The binder covers two neighbouring surfaces of its target, a helix-turn-helix DNA-binding protein. One runs along the N-terminal helical region. The other lies on a cluster of helices nearer the C-terminus, where hydrophobic side chains sit among acidic residues and exposed loop backbone.

Target sequence: MRKKELKRALREANLSIDALASSNTTLWEQREELARQNRELRDKLETKGPNRPNRPKLDKTEVAFIKDLVRAGVSRRDVARSFDVNPSTISRIVRGQYHR

The starting design, an 85-residue helical minibinder: SDRELRRQLDRLAEKMYQVINQYFSGRPRRLLNDYTAKAMNSSPREGEKIFRQLYSVLRNMDSQAAQQLARLYYLAAEAMRMLQQ

The predicted pose of the binder on its target:
Amino acid sequence: MRKKELKRALREANLSIDALASSNTTLWEQREELARQNRELRDKLETKGPNRPNRPKLDKTEVAFIKDLVRAGVSRRDVARSFDVNPSTISRIVRGQYHR
Amino acid sequence: SDRELRRQLDRLAEKMYQVINQYFSGRPRRLLNDYTAKAMNSSPREGEKIFRQLYSVLRNMDSQAAQQLARLYYLAAEAMRMLQQ
């Protein structure tokens, strides 16, 4: 891509995203409020050591995303940290041996 | 100029965060936010590498949001390459 073409594409992308963001503002606000509530609930649960919940299992979408991340060269350590799973789980996913 | 290119890249990153936080949730959203920030805080060479990795992940997903984000990552990688000249 030439420099002139890149500048034009950047301007167009910014304008396009601004238009879409405007139309989806309410959904964004709802997602942010749910995320805040989720963190608050997790904090309350984590202060109760004996009743601390186990890590949630990975769903099919998360497993597919992890496979794509590793295939793209994202480090397994970073993936494991972000998904709050052991690196051995990432290894099983890559080998096709993860069972939900 | 490099100054203008950096300004447009910063604006693009804000749009990346908008798309990520609007259309992704849970642990995938956390990874995308963290890795996008890592790219923006890295050298242009490392930032280009990270954005190309993220592009390759998202370009193959079957959602409109993923395709939008992939386009943003592609443009960001190109901007980072130009900053290396």
């Amino acid at each position: 891509m030439r420099k002139k073409e890149l500048k034009r594409a950047l301007r167009e992308a910014n304008l396009s995203i601004d238009a879409l963001a405007s139309s989806n503002t309410t959904l964004w606000e709802q997602r942010e409020e749910l995320a805040r509530q989720n963190r608050e609930l997790r904090d309350k649960l984590e202060t109760k050591g004996p009743n601390r919940p186990n890590r949630p299992k990975l769903d099919k979408t998360e497993v597919a995303f992890i496979k794509d991340l590793v295939r793209a060269g994202v480090s397994r350590r970073d993936v494991a940290r972000s998904f709050d799973v052991n690196p051995s789980t990432i290894s099983r996913i890559v080998r096709g041996q993860y069972h939900r | 100029s490099d100054r203008e290119l950096r300004r447009q890249l910063d604006r693009l990153a804000e749009k990346m965060y908008q798309v990520i936080n609007q259309y992704f949730s849970g642990r995938p959203r956390r990874l995308l936010n963290d890795y996008t920030a890592k790219a923006m805080n890295s050298s242009p060479r490392e930032g280009e590498k990270i954005f190309r990795q993220l592009y390759s992940v998202l370009r193959n997903m079957d959602s409109q949001a993923a395709q939008q984000l992939a386009r943003l990552y592609y443009l960001a990688a190109e901007a980072m390459r130009m900053l290396q000249q």

Every structure and every effect on binding here is computed, not measured. Each design adds substitutions to the reference, the best binder so far, which at first is the starting design.

R30H replaces an arginine on binder helix 2 that hydrogen bonds to the backbone of target S82. Does the model see any binding benefit?

Prediction: None; it's a liability. The binder can no longer be placed confidently, perhaps because histidine is too short to reach that backbone.

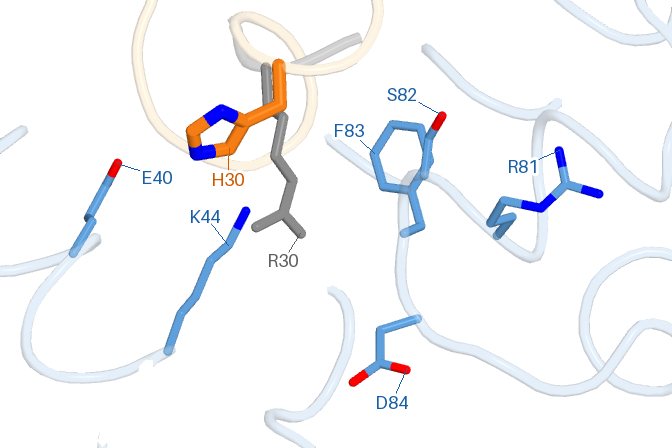
R30H near target R81, S82 and F83, with the old side chain gray, the new one orange and target residues blue. In every panel, a dashed line is a polar contact in that particular model; only those that persist from model to model count as bonds in the text.

R27V removes a helix 2 arginine that hydrogen bonds to the target backbone at P56, K57 and F83, forms a salt bridge with E62 and rests against F83. Is that favourable or unfavourable?

Prediction: Strongly unfavourable. No reliable binding arrangement emerges, probably because valine has neither the charge nor the hydrogen bond donors for this network.

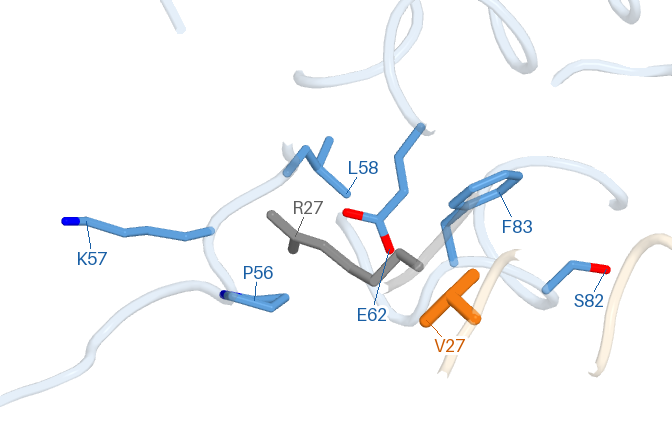
R27V among target P56, K57, E62 and F83.

Q18E alters a helix 1 glutamine that only grazes target I17, A21 and W28. Is modelled binding up, down or flat?

Prediction: Flat. The glutamate finds no lasting partner. Binder helix 4 gains contacts with target M1 and L6, and binder Q22 loses a hydrogen bond to target R31, with no evident net effect.

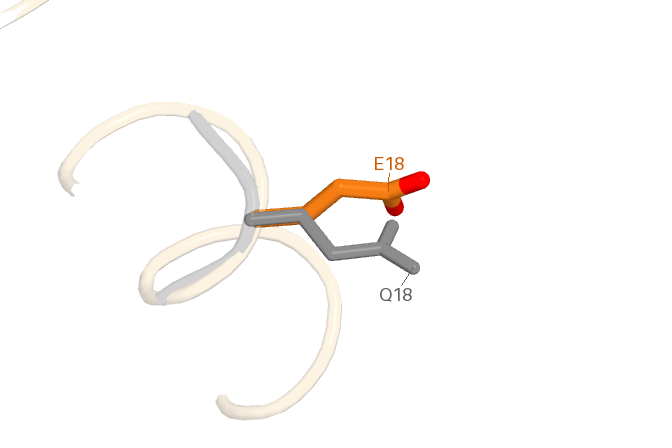
Q18E, with the old binder overlaid on the new pose.

Q53M changes a helix 3 glutamine that touches target A72 and hydrogen bonds to the backbone of G73. Does it compromise predicted binding?

Prediction: Yes, binding is compromised. The binder's placement becomes uncertain. Exposed loop backbone may prefer a polar neighbour to methionine.

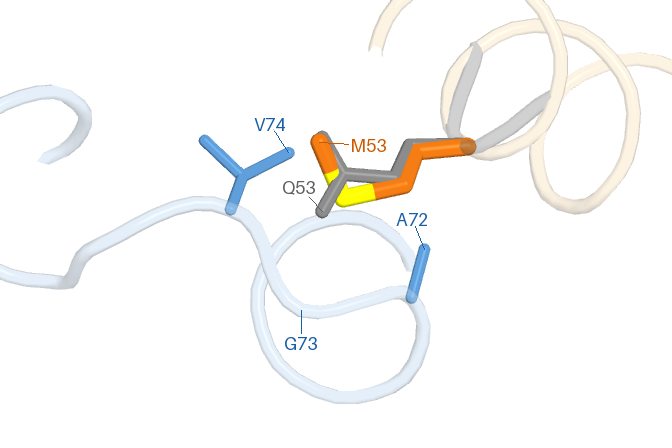
Q53M overlaid on the earlier pose, beside target A72, G73 and V74.

K15I replaces a helix 1 lysine that lies against target I17 and pairs with D18. Does it reduce the expected affinity?

Prediction: No, it leaves it about as is. Isoleucine touches target N14 and I17, and that packing may offset the lost salt bridge.

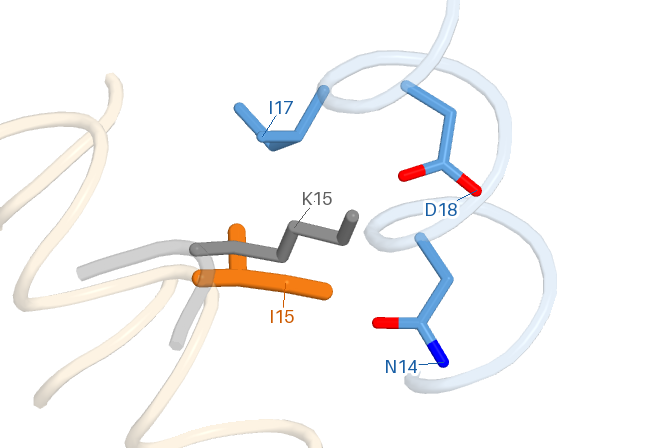
K15I beside target N14, I17 and D18.

R27H returns to the arginine that engages target P56, K57, E62 and F83. Is there any benefit from histidine?

Prediction: None; it's a major liability. Again the complex cannot be modelled with confidence. Polarity alone seems insufficient, as histidine, like valine, lacks arginine's reach and dependable charge.

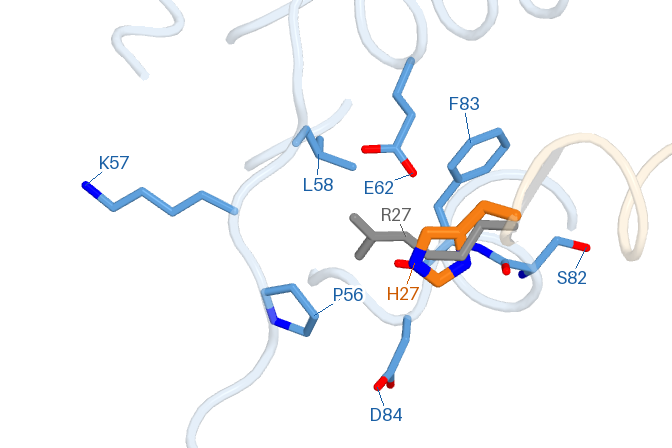
R27H overlaid on the earlier pose, near target P56, K57, E62 and F83.

Q8Y+L31S+Q68M spans binder helices 1, 2 and 4. Q8 touches target L10, L31 sits against target L69, S82 and F83, and Q68 meets target I17. Is the combination favourable or unfavourable?

Prediction: Strongly unfavourable, with no dependable pose. Putting a small, polar serine against a hydrophobic patch is a plausible cause, but none of these substitutions is tested alone.

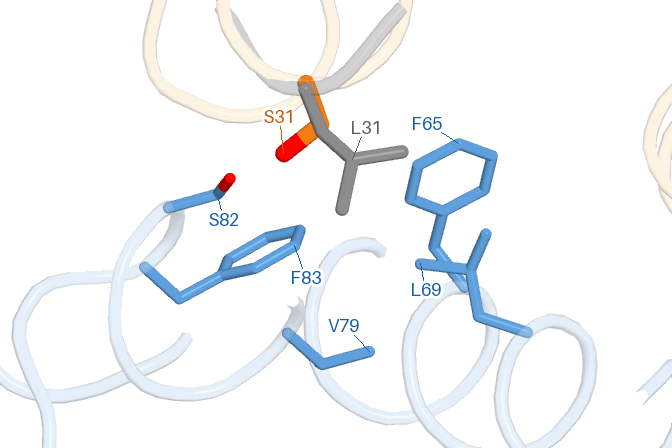
L31S overlaid on the earlier pose, facing target F65, L69 and F83.

Y17R+N21Q+P28E changes two helix 1 residues and a helix 2 proline. Y17 has no stable target contact, N21 brushes target E32, and P28 rests on target E62, F65 and F83. Does computed binding go up, down or stay flat?

Prediction: Flat, so the starting design remains the reference. Binder R17 stays unengaged, Q21 skims target E32 and R39, and E28 keeps target F65 and F83 but not E62. Proline appears dispensable.

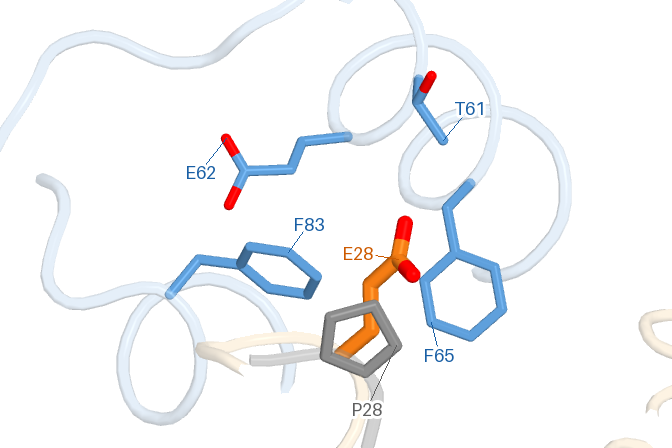
P28E near target T61, E62, F65 and F83.

P28K changes only that proline, the one against target E62, F65 and F83. Does lysine compromise modelled binding?

Prediction: It doesn't; it strengthens it, and this becomes the reference. Lysine keeps both phenylalanine contacts and hydrogen bonds to target T61, while binder Y74 picks up target M1. Lysine's positive tip may also suit the area around target E62 better than glutamate does.

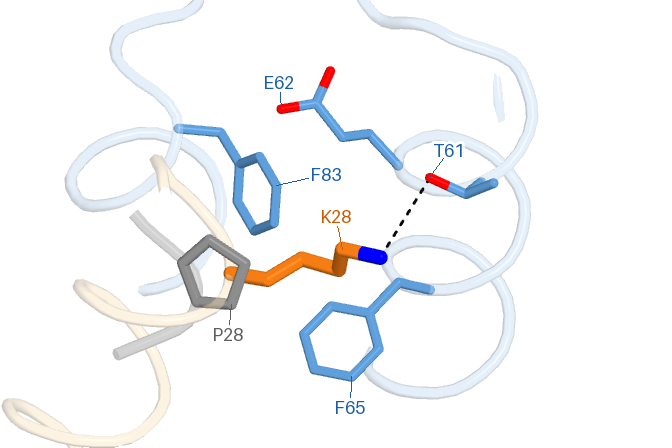
P28K near target T61, E62, F65 and F83.

L31F enlarges the helix 2 leucine, which now touches target L69, V79, S82 and F83. Does it reduce predicted affinity?

Prediction: No, it raises it, and L31F joins the reference. The ring reaches target F65 and V74 while keeping L69, S82 and F83, so it may fill this hydrophobic patch more fully.

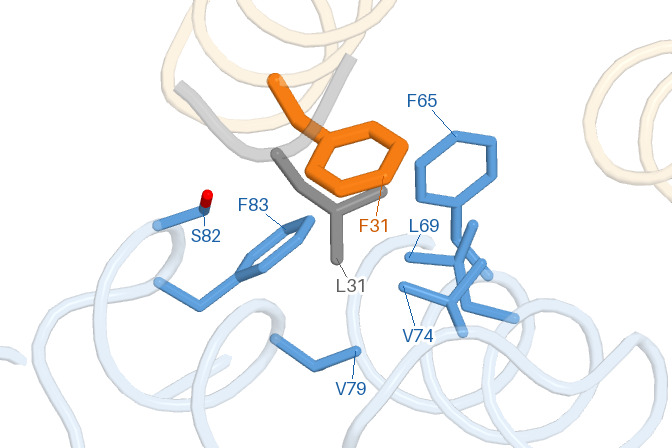
L31F among target F65, L69, V74 and F83.

I20T swaps a helix 1 isoleucine that has no persistent contact with the target. Is any binding benefit expected?

Prediction: No benefit, no harm. Threonine is equally uninvolved. Binder V19 and Q68 gain contact with target I17, while binder Q8 and L12 lose backbone hydrogen bonds to target N14.

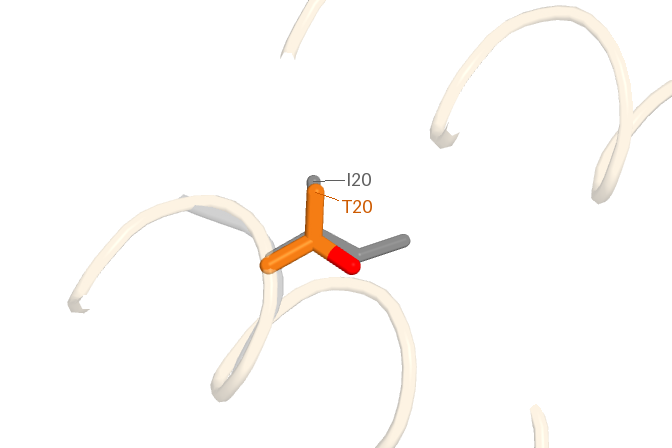
I20T, with the old binder overlaid on the new pose.

Y35Q replaces a helix 2 tyrosine that leans on target V74 and D78 and hydrogen bonds to the latter. Is glutamine favourable or unfavourable?

Prediction: Favourable, and it is carried forward. Glutamine keeps the hydrogen bond without the ring's packing. Binder K28 settles against target T61 and E62, although binder R27 loses its bond to target F83 and binder L32 leaves target F65. These mixed changes don't clearly explain the gain.

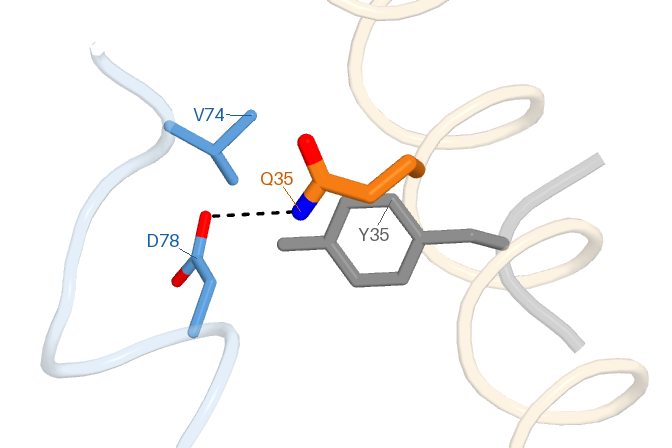
Y35Q beside target V74 and D78.

N21S+R29K+S56E spans binder helices 1 to 3. N21 and R29 have no regular target partner, and S56 only brushes target A72. Is modelled binding up, down or flat?

Prediction: Flat. None of the new side chains engages the target, which probably explains the indifference, though binder D34 gains a hydrogen bond to target S82.

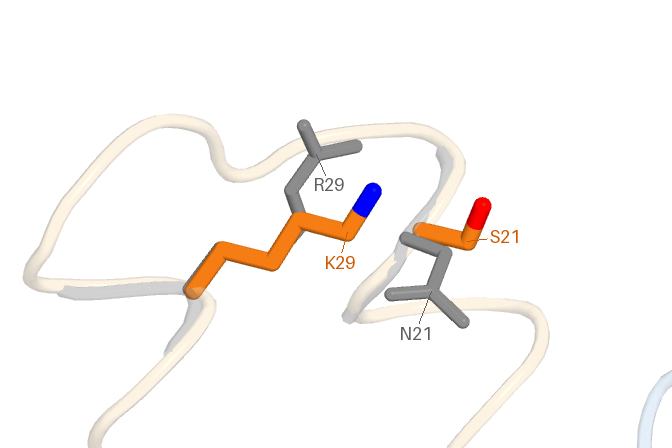
R29K and N21S, with the old binder overlaid on the new pose.

N21T+R29V+E78D varies the same two unengaged positions and shortens a helix 4 glutamate that touches target L6. Does this compromise predicted binding?

Prediction: No, binding is intact but no better, so the reference stays. Binder T21 meets target R31, V29 remains free, and binder D78 still reaches target L6. Even a new salt bridge between binder D2 and target K3 brings no apparent net gain.

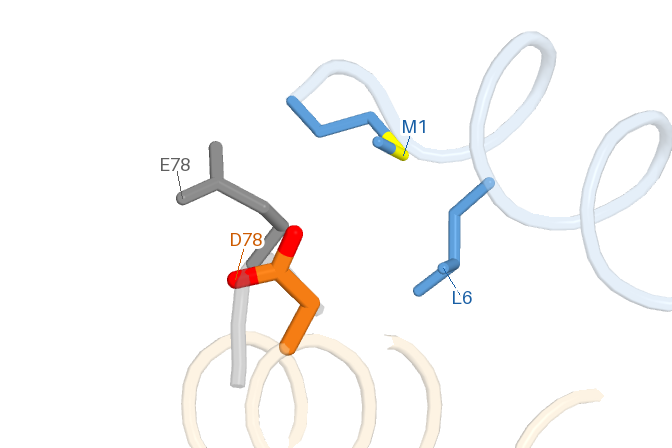
E78D near target M1 and L6.

R11K+Q35M+Q53E alters binder R11, which grazes target N14 from helix 1; Q35, which bonds to target D78; and Q53, which bonds to target G73 and touches V74. Does it reduce the expected affinity?

Prediction: No, it leaves it about the same, and the reference stands. Binder K11 rests on target N14, M35 on target D78, and E53 on target G73 and V74. Neither lost hydrogen bond seems essential here, though a new one from binder D34 to target S82 may compensate.

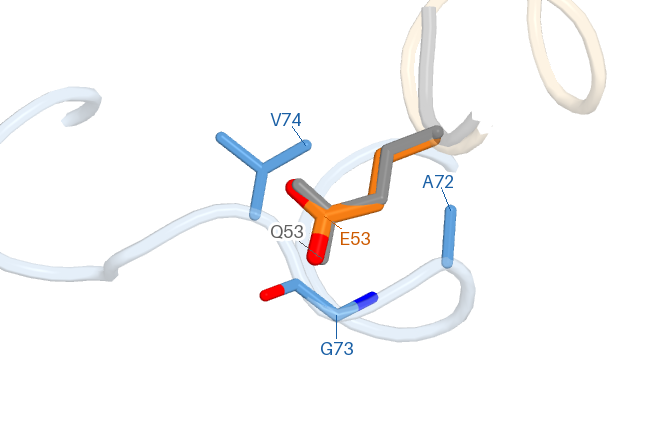
Q53E beside target A72, G73 and V74.

F31L+M80F+M82R restores the helix 2 leucine and replaces two helix 4 methionines. F31 contacts target F65, L69, V74, V79, S82 and F83, M80 has no stable partner, and M82 lies against target R2, K3 and L6. Does the model see any binding benefit?

Prediction: Yes, a predicted benefit, making this the reference. Leucine gives up target V74 and V79, and binder F80 stays off the interface. Binder R82 touches target M1 and R2 and hydrogen bonds to the M1 backbone. Binder R30 and D34 also gain contacts with target S82, and binder L32 regains target F65. The arginine or a better seated helix 2 could be responsible, but no single substitution can take the credit.

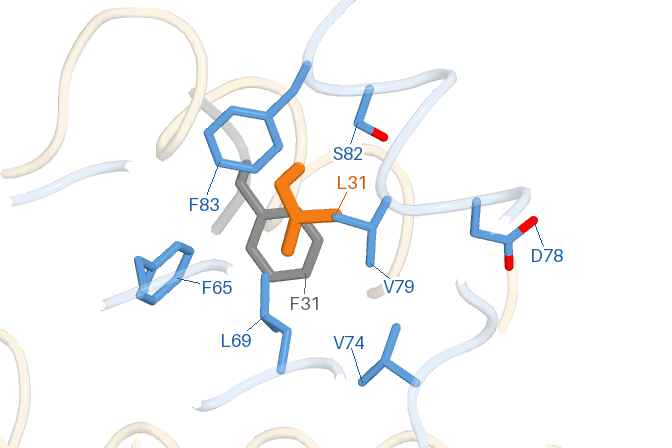
F31L among target F65, L69, S82 and F83.

That design is the best overall and is predicted to bind far better than the start. Its net change is P28K+Y35Q+M80F+M82R.

Final sequence: SDRELRRQLDRLAEKMYQVINQYFSGRKRRLLNDQTAKAMNSSPREGEKIFRQLYSVLRNMDSQAAQQLARLYYLAAEAFRRLQQ

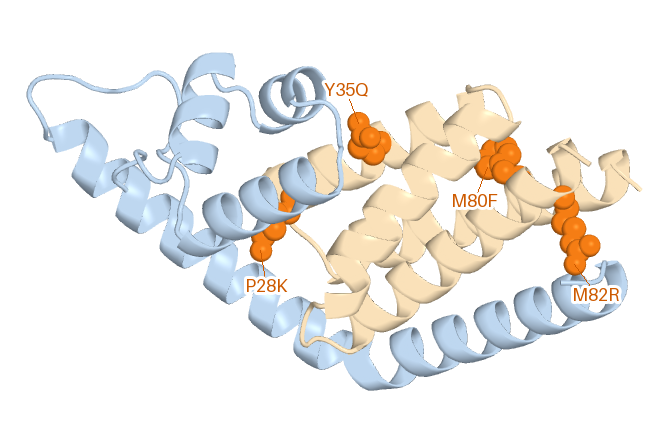
The final complex, with the target pale blue, the binder pale orange and side chains that differ from the start as orange spheres.

The predictions favour a binder anchored through helix 2. Position 27 wants arginine, long enough to reach target E62 and the nearby loop backbone, and position 30 prefers arginine to histidine. Lysine at 28 combines packing against target F65 with a hydrogen bond to T61. Position 31 suits a substantial hydrophobic residue: phenylalanine wins as a single substitution, though the best design carries leucine. At 35, facing target D78, glutamine does better than tyrosine.

Beyond that helix, the predictions favour a polar residue at binder position 53, beside target G73. Helices 1 and 4 cover target L10 and I17, with binder R82 at the target's N-terminus, though their individual contributions remain uncertain. Avoid shortening the arginines at 27 and 30, methionine at 53 and, probably, a small polar residue at 31. Expect little from varying binder positions 18, 20, 21 or 29, which hardly engage the target.